Interviewer: The target is a thioredoxin domain-containing protein from Methanocorpusculum.

Target sequence: MRIDSDLPAQPTEALPILALDEANFNTFTLQIPALVIDFFTDWCGSCRFFAEIFSDVSLEYPEIQFCICNTEENSRIAAELRIRAVPTLMFIKNGTVVKICNGALSKEEFREDLNSVFRT

Starting minibinder: MEELLRELRRARTEEELWRAFRRILREAARILREGRPSPEARRAALEALQEASRIMAENFGLEEFRERDRRYLLSQ

Computed backbone of the complex, before any changes:
């Protein structure tokens, strides 16, 4: 049938990256036991660079829900959480913010933080 | 999850809406926290939560829904 040379990779445990907004934010952040959120804006160059890292690393951590939140579209959330710069990475464990990182991380820095927060 | 969403869509009173929404929350918690769901079951639970939140926000407005939802979830 097909020659097995360049079939698209199908991640067996890939989870969708979830877009958070003002309607669903509380439900997901308080209900899901392990979350990490990338706060971004559309016209932020470092946000676009980090988004690729965020997406790639998400494939390595199926037990963690990776989420994104556009701070321009969700300004009330950004204000309540005091998000002052983008990209900002927020780690939530059992409904509690346990770590905040300002600025883009390398893949290795991001893996180290995920392991420290969620895989100890 | 589809049956619980149908119940939410048919709700006519505030009490019926919150009862149906809370049933969705409880079933999603069972799937996401205590079970070991297949990727399909997990995705279905997440999609149900997303749709349910949208319905509640449309019926109550964002501020009332966010406040009552947060209060309920923090009490659990």
């Amino acid at each position: 049938m097909r020659i097995d040379s360049d079939l698209p990779a199908q991640p067996t445990e890939a989870l969708p990256i979830l877009a958070l907004d003002e309607a669903n934010f509380n439900t997901f952040t308080l209900q899901i036991p392990a979350l990490v959120i990338d706060f971004f804006t559309d016209w932020c160059g470092s946000c676009r660079f980090f988004a690729e890292i965020f997406s790639d690393v998400s494939l390595e951590y199926p037990e963690i829900q990776f989420c994104i939140c556009n701070t321009e579209e969700n300004s009330r959330i950004a204000a309540e959480l005091r998000i002052r710069a983008v990209p900002t990475l927020m780690f939530i464990k059992n409904g509690t913010v346990v770590k905040i990182c300002n600025g883009a991380l390398s893949k290795e820095e991001f893996r180290e933080d995920l392991n420290s927060v969620f895989r100890t | 999850m589809e049956e619980l969403l149908r119940e939410l869509r048919r709700a006519r009173t505030e009490e019926e809406l919150w009862r149906a929404f809370r049933r969705i929350l409880r079933e999603a918690a069972r799937i996401l926290r205590e079970g070991r769901p297949s990727p399909e079951a997990r995705r279905a639970a997440l999609e149900a939560l997303q749709e349910a939140s949208r319905i509640m926000a449309e019926n109550f407005g964002l501020e009332e829904f966010r406040e009552r939802d947060r209060r309920y979830l923090l009490s659990q």

Designer: Every structure and binding outcome here comes from computation rather than experiment.

Interviewer: What happens with Ala29→Asn and Leu62→Asn in the binder?

Designer: Predicted affinity falls sharply. Ala29, in helix 2, only grazes the target's Gln31, while Leu62, in helix 4, rests against target Glu22 and Ala23. A smaller, polar asparagine may cover that patch poorly, but the candidate has no reliable pose to confirm it. The start remains the working design.

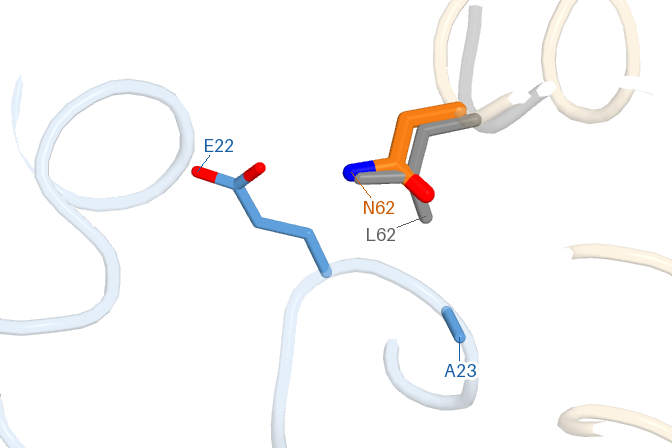
Leu62→Asn is overlaid on the earlier pose near target Glu22 and Ala23, with the old side chain gray, the new one orange and target residues blue. Here and below, any dashes link polar atoms that lie close in one sampled model; the text follows the consensus of the predictions, so the two can differ.

Interviewer: What about Leu49→Pro with Ser53→Pro, both in helix 3?

Designer: This candidate comes out far behind in the prediction. Leu49 normally packs against the target's Phe28, and Ser53 touches target Asn24 and hydrogen-bonds to Thr27. No dependable pose emerges, plausibly because two prolines, lacking backbone amide hydrogens, disrupt the helix.

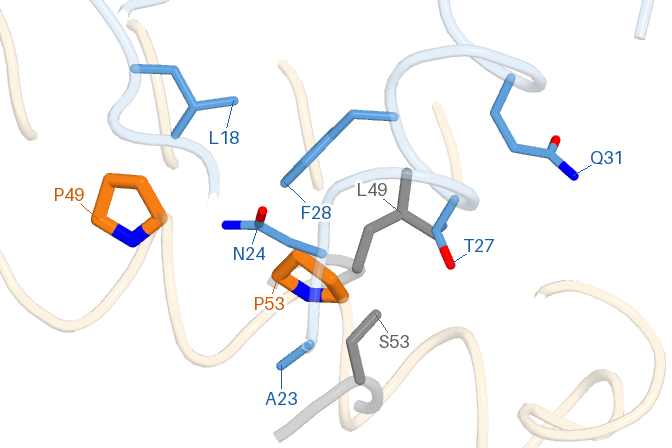
Ser53→Pro and Leu49→Pro are shown near target Asn24, Thr27 and Phe28.

Interviewer: And Ala28→Ile with Arg70→Lys?

Designer: Predicted binding is greatly reduced. Ala28, in helix 2, barely reaches the target's Gln31, and Arg70, in helix 4, lies against target Asn26. Lysine keeps the charge, whereas isoleucine adds bulk that might not fit. With the pose uncertain, I cannot separate their effects.

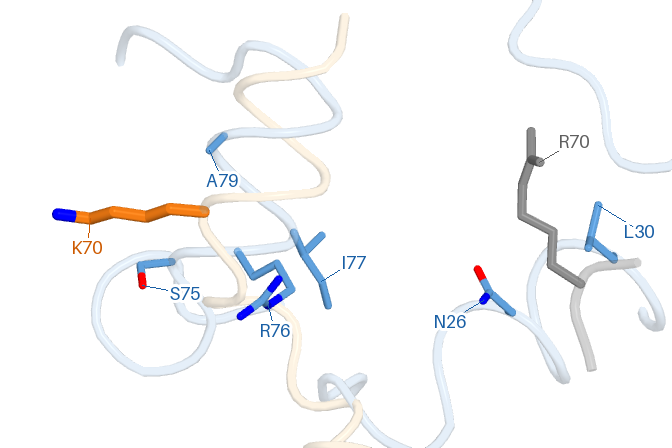
Arg70→Lys is overlaid on the earlier pose near target Asn26 and Leu30.

Interviewer: How does Leu49→Ser with Asp69→Tyr fare?

Designer: It falls well behind in the prediction. Serine removes most of the nonpolar side chain that meets the target's Phe28. Tyrosine puts a large ring in helix 4, where Asp69 hydrogen-bonds to target Thr27. Either could matter, and the model cannot place this binder with confidence.

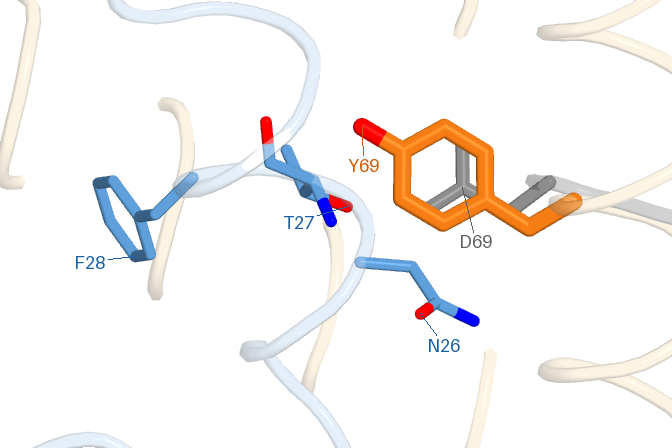
Asp69→Tyr is overlaid on the earlier pose near target Asn26, Thr27 and Phe28.

Interviewer: What do Pro39→Tyr and Asp69→Ala do?

Designer: Predicted affinity rises substantially. Pro39, in helix 3, has no steady contact, but tyrosine reaches the target's loop at Glu13 and Leu15. Ala69 gives up the hydrogen bonds to target Thr27. Binder Leu46 also gains target Ile32, and binder Leu73 trades target Thr27 for Gln31. The ring covering a nonpolar leucine is a plausible benefit, though neither substitution is isolated. Both enter the working design.

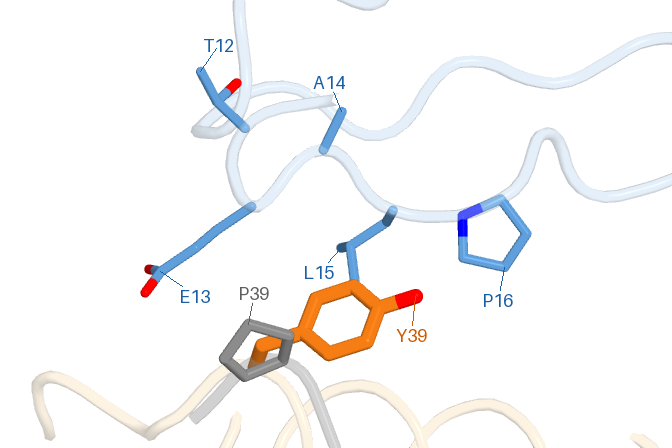
Pro39→Tyr is shown beside target Glu13, Leu15 and Pro16.

Interviewer: From there, what about Ala29→Pro with Leu73→His?

Designer: Predicted binding is much reduced. Pro29 now packs on the target's Gln31. In helix 4, His73 keeps leucine's contacts with target Leu30 and Gln31, adding Asn26 and a hydrogen bond to Gln31. Binder Arg42 gains hydrogen bonds too. However, binder Leu25 and Arg66 lose backbone hydrogen bonds to target Gln31 and Asn26, respectively. Proline may distort helix 2, or histidine may suit the site less well than leucine.

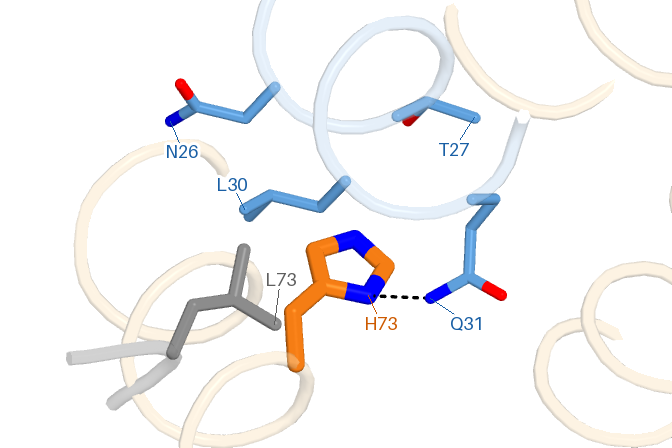
Leu73→His is shown among target Asn26, Thr27, Leu30 and Gln31.

Interviewer: And Arg42→Pro with Leu73→Asn?

Designer: The prediction puts it far behind, without a trustworthy pose. Arg42, in helix 3, packs on the target's Leu15, and Leu73 covers target Leu30 and Gln31. Proline may bend the helix, while asparagine offers little nonpolar surface.

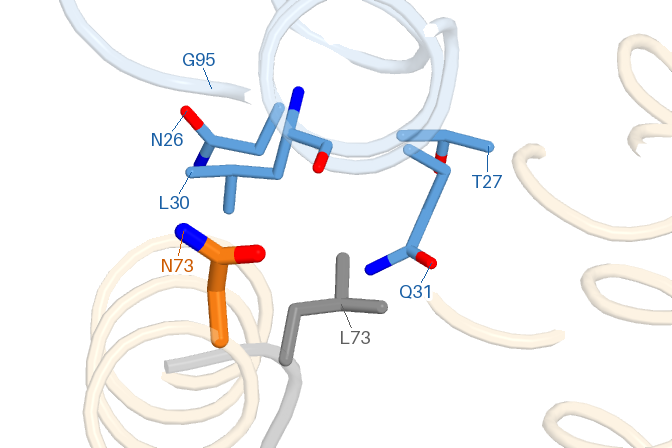
Leu73→Asn is shown near target Leu30 and Gln31.

Interviewer: What is the result of Leu49→Pro with Arg66→Gln?

Designer: Predicted affinity drops steeply. Leu49 sits against the target's Thr27 and Phe28. Arg66, in helix 4, hydrogen-bonds to the backbone of target Glu22 and forms a salt bridge with Glu80, which neutral glutamine cannot reproduce. No convincing pose forms, and the proline alone might account for that.

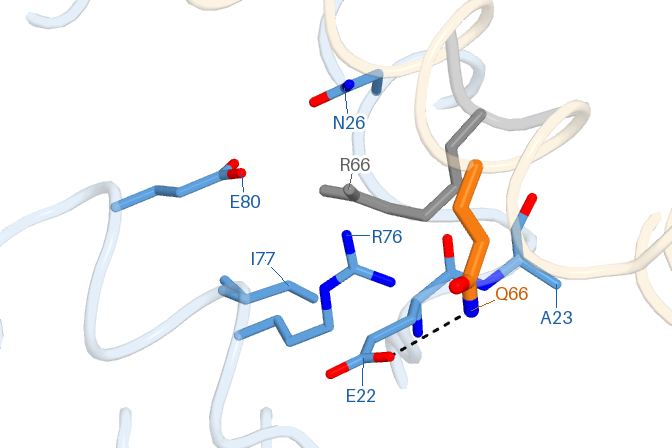
Arg66→Gln is shown near target Glu22, Asn26 and Glu80.

Interviewer: How about Ser53→Val with Arg70→Lys?

Designer: This one comes out ahead in the prediction. Valine gives up serine's hydrogen bond but packs against the target's Ala23, Asn24 and Thr27, suggesting that a small nonpolar group suits this spot. Lys70 touches target Asn26 as arginine does. Binder Gln50 also gains a hydrogen bond to target Asn24, and binder Arg43 reaches target Leu15, though some other contacts disappear. Credit belongs to the pair, and both join the working design.

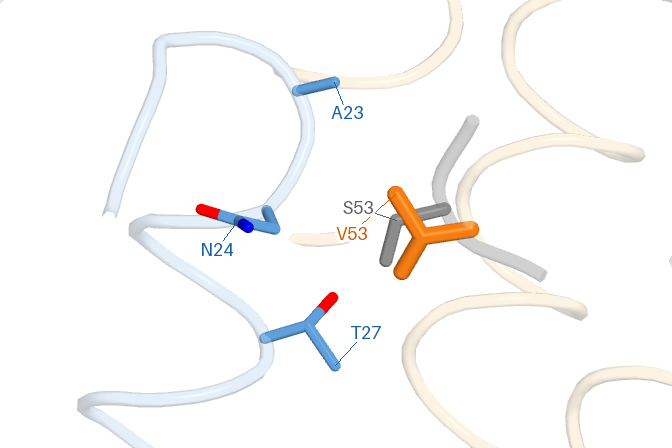
Ser53→Val is shown against target Ala23, Asn24 and Thr27.

Interviewer: What follows from Glu63→Gly with Leu73→Glu?

Designer: Predicted binding is heavily reduced. Glycine removes helix 4's salt bridge to the target's Arg76. Glu73 holds none of leucine's contacts with target Thr27, Leu30 and Gln31, probably because a charged group prefers water to that patch. Binder Leu25 also loses its hydrogen bond to target Gln31.

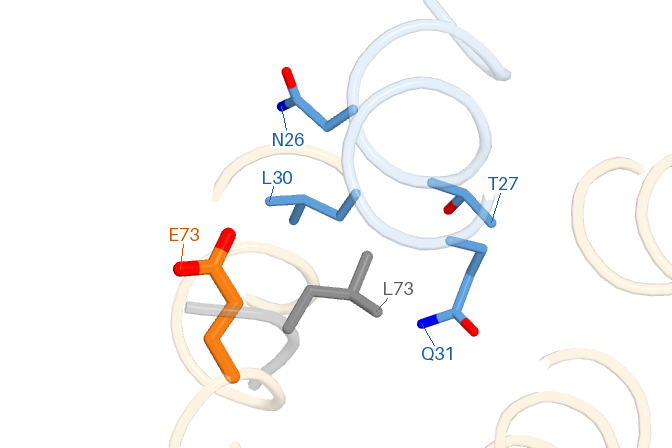
Leu73→Glu is shown near target Thr27, Leu30 and Gln31.

Interviewer: And Tyr39→Ser with Arg66→Gly?

Designer: It ends up far behind in the prediction. Serine only brushes the target's Glu13 and loses Leu15. Gly66 makes a backbone hydrogen bond to target Asn26, but arginine's contacts with Glu22 and Glu80 vanish. Relieving the like-charge approach to target Arg76 apparently does not compensate for losing both large side chains.

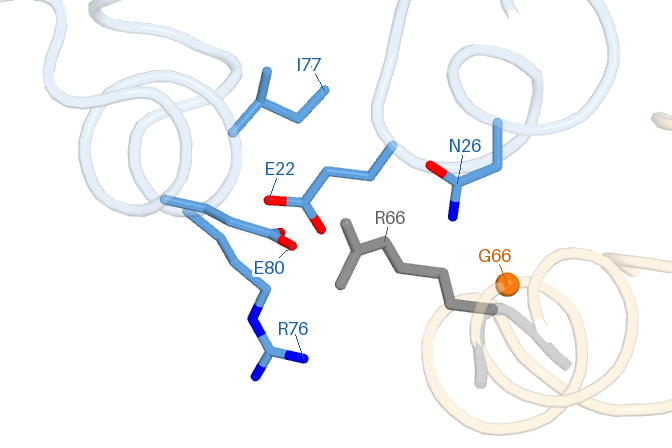
Arg66→Gly is shown near target Glu22, Asn26, Arg76 and Glu80.

Interviewer: What about Phe21→Gln with Arg33→Glu, in helix 2?

Designer: Predicted affinity falls a long way, and the pose becomes uncertain. Arg33 hydrogen-bonds to the backbone of the target's Leu30 and lies against Gln31; glutamate cannot donate that bond. Phe21 hardly touches target Thr27, so any role it has may be in the binder's own fold.

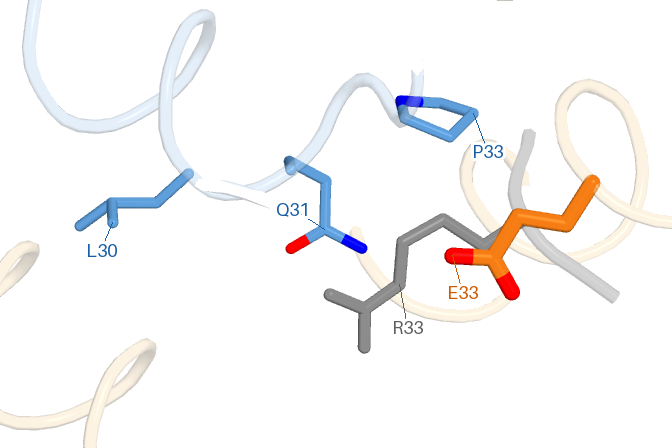
Arg33→Glu is shown near target Leu30, Gln31 and Pro33.

Interviewer: How do Tyr39→Trp and Leu73→His compare?

Designer: Predicted binding is markedly reduced. Tryptophan keeps the target's Glu13 but exchanges Leu15 for Pro11. Histidine retains leucine's partners, yet binder Lys70 and Leu74 lose target Asn26 and Leu30, respectively. Touching the same residues may not mean fitting them equally well, although the shifted ring at 39 could also be responsible.

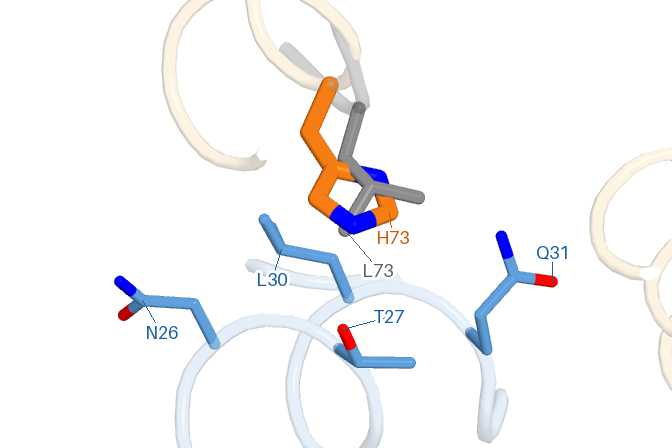
Leu73→His is shown beside target Thr27, Leu30 and Gln31.

Interviewer: What happens with Ala28→Ile and Leu46→Glu?

Designer: The candidate trails badly in the prediction. Leu46, in helix 3, nestles among the target's Leu15, Phe28 and Ile32, where burying a charge should be costly. There is no reliable pose, however, and Ile28 appears in an earlier candidate with the same problem, so it may contribute.

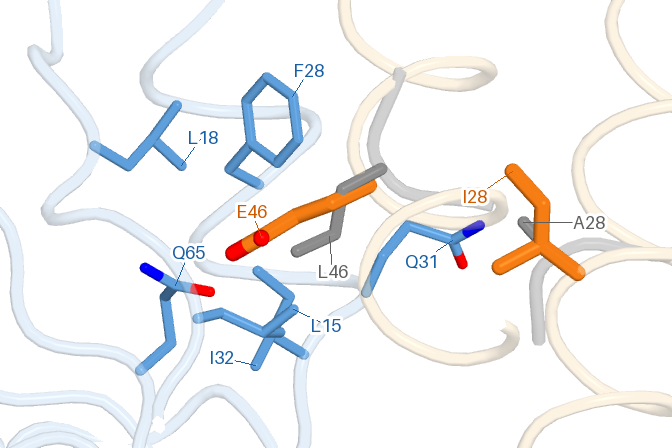
Leu46→Glu and Ala28→Ile are overlaid on the earlier pose near target Leu15, Phe28, Gln31 and Ile32.

Interviewer: And Tyr39→Asp with Leu62→Gln?

Designer: Predicted affinity is far lower. Aspartate removes the ring from the target's Leu15 and brings a negative charge near Glu13. Glutamine replaces the leucine lying on target Glu22 and Ala23 with a polar group. Both are plausible costs, but no dependable pose shows them.

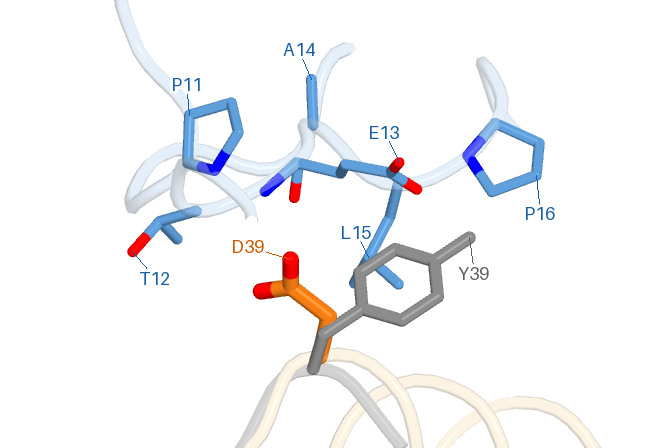
Tyr39→Asp is overlaid on the earlier pose near target Glu13 and Leu15.

Interviewer: What about Phe65→Leu with Leu73→Val, both in helix 4?

Designer: Predicted binding is again greatly reduced. Phe65 skims the target's Ala23 and Thr27, and leucine skims only Ala23. Val73 keeps target Leu30 and Gln31 but loses Thr27, while binder Lys70 and Leu74 lose their contacts. Valine may be too short despite being nonpolar, or the smaller residue at 65 may loosen the helix's packing.

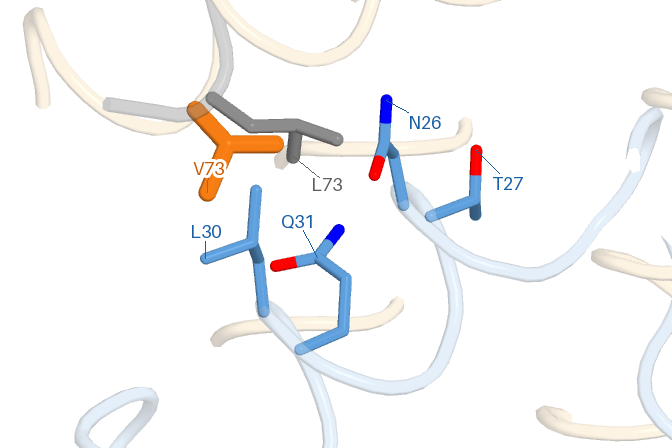
Leu73→Val is shown near target Thr27, Leu30 and Gln31.

Interviewer: Which design is best overall?

Designer: The working design carrying Pro39→Tyr, Ser53→Val, Asp69→Ala and Arg70→Lys. It is far ahead of the start in the prediction, with a confidently modelled interface.

Final sequence: MEELLRELRRARTEEELWRAFRRILREAARILREGRPSYEARRAALEALQEAVRIMAENFGLEEFRERAKRYLLSQ

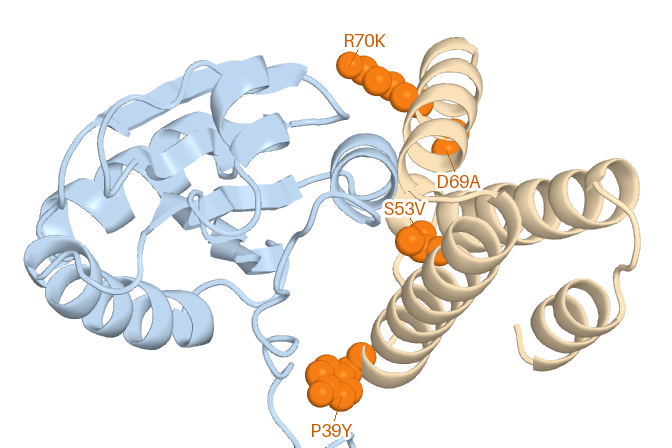
The whole final complex shows the target in pale blue and the binder in pale orange, with side chains that differ from the start as orange spheres.

Interviewer: What does this target want from a binder?

Designer: The predictions favor a nonpolar center, with binder Leu46 and Leu49 against the target's Phe28 and its neighbors. Around it, they favor binder Tyr39 over target Leu15, a compact Val53 beside target Ala23 and Thr27, Leu62 on target Ala23, and Leu73 and Leu74 on target Leu30.

At the edges, they favor complementary polar groups: binder Glu63 facing target Arg76, Arg66 facing target Glu80, Arg33 and Arg42 bonding to the target's backbone, and Gln50 bonding to target Asn24. The hydrogen bonds from binder position 69 appear dispensable.

They disfavor prolines within the helices, polar or charged replacements for the packing leucines, and removal of the salt bridges. Every replacement for Leu73 or Tyr39 belongs to a candidate that falls behind, even when similar in chemistry. Because all substitutions come in pairs, each preference at a single position remains an inference.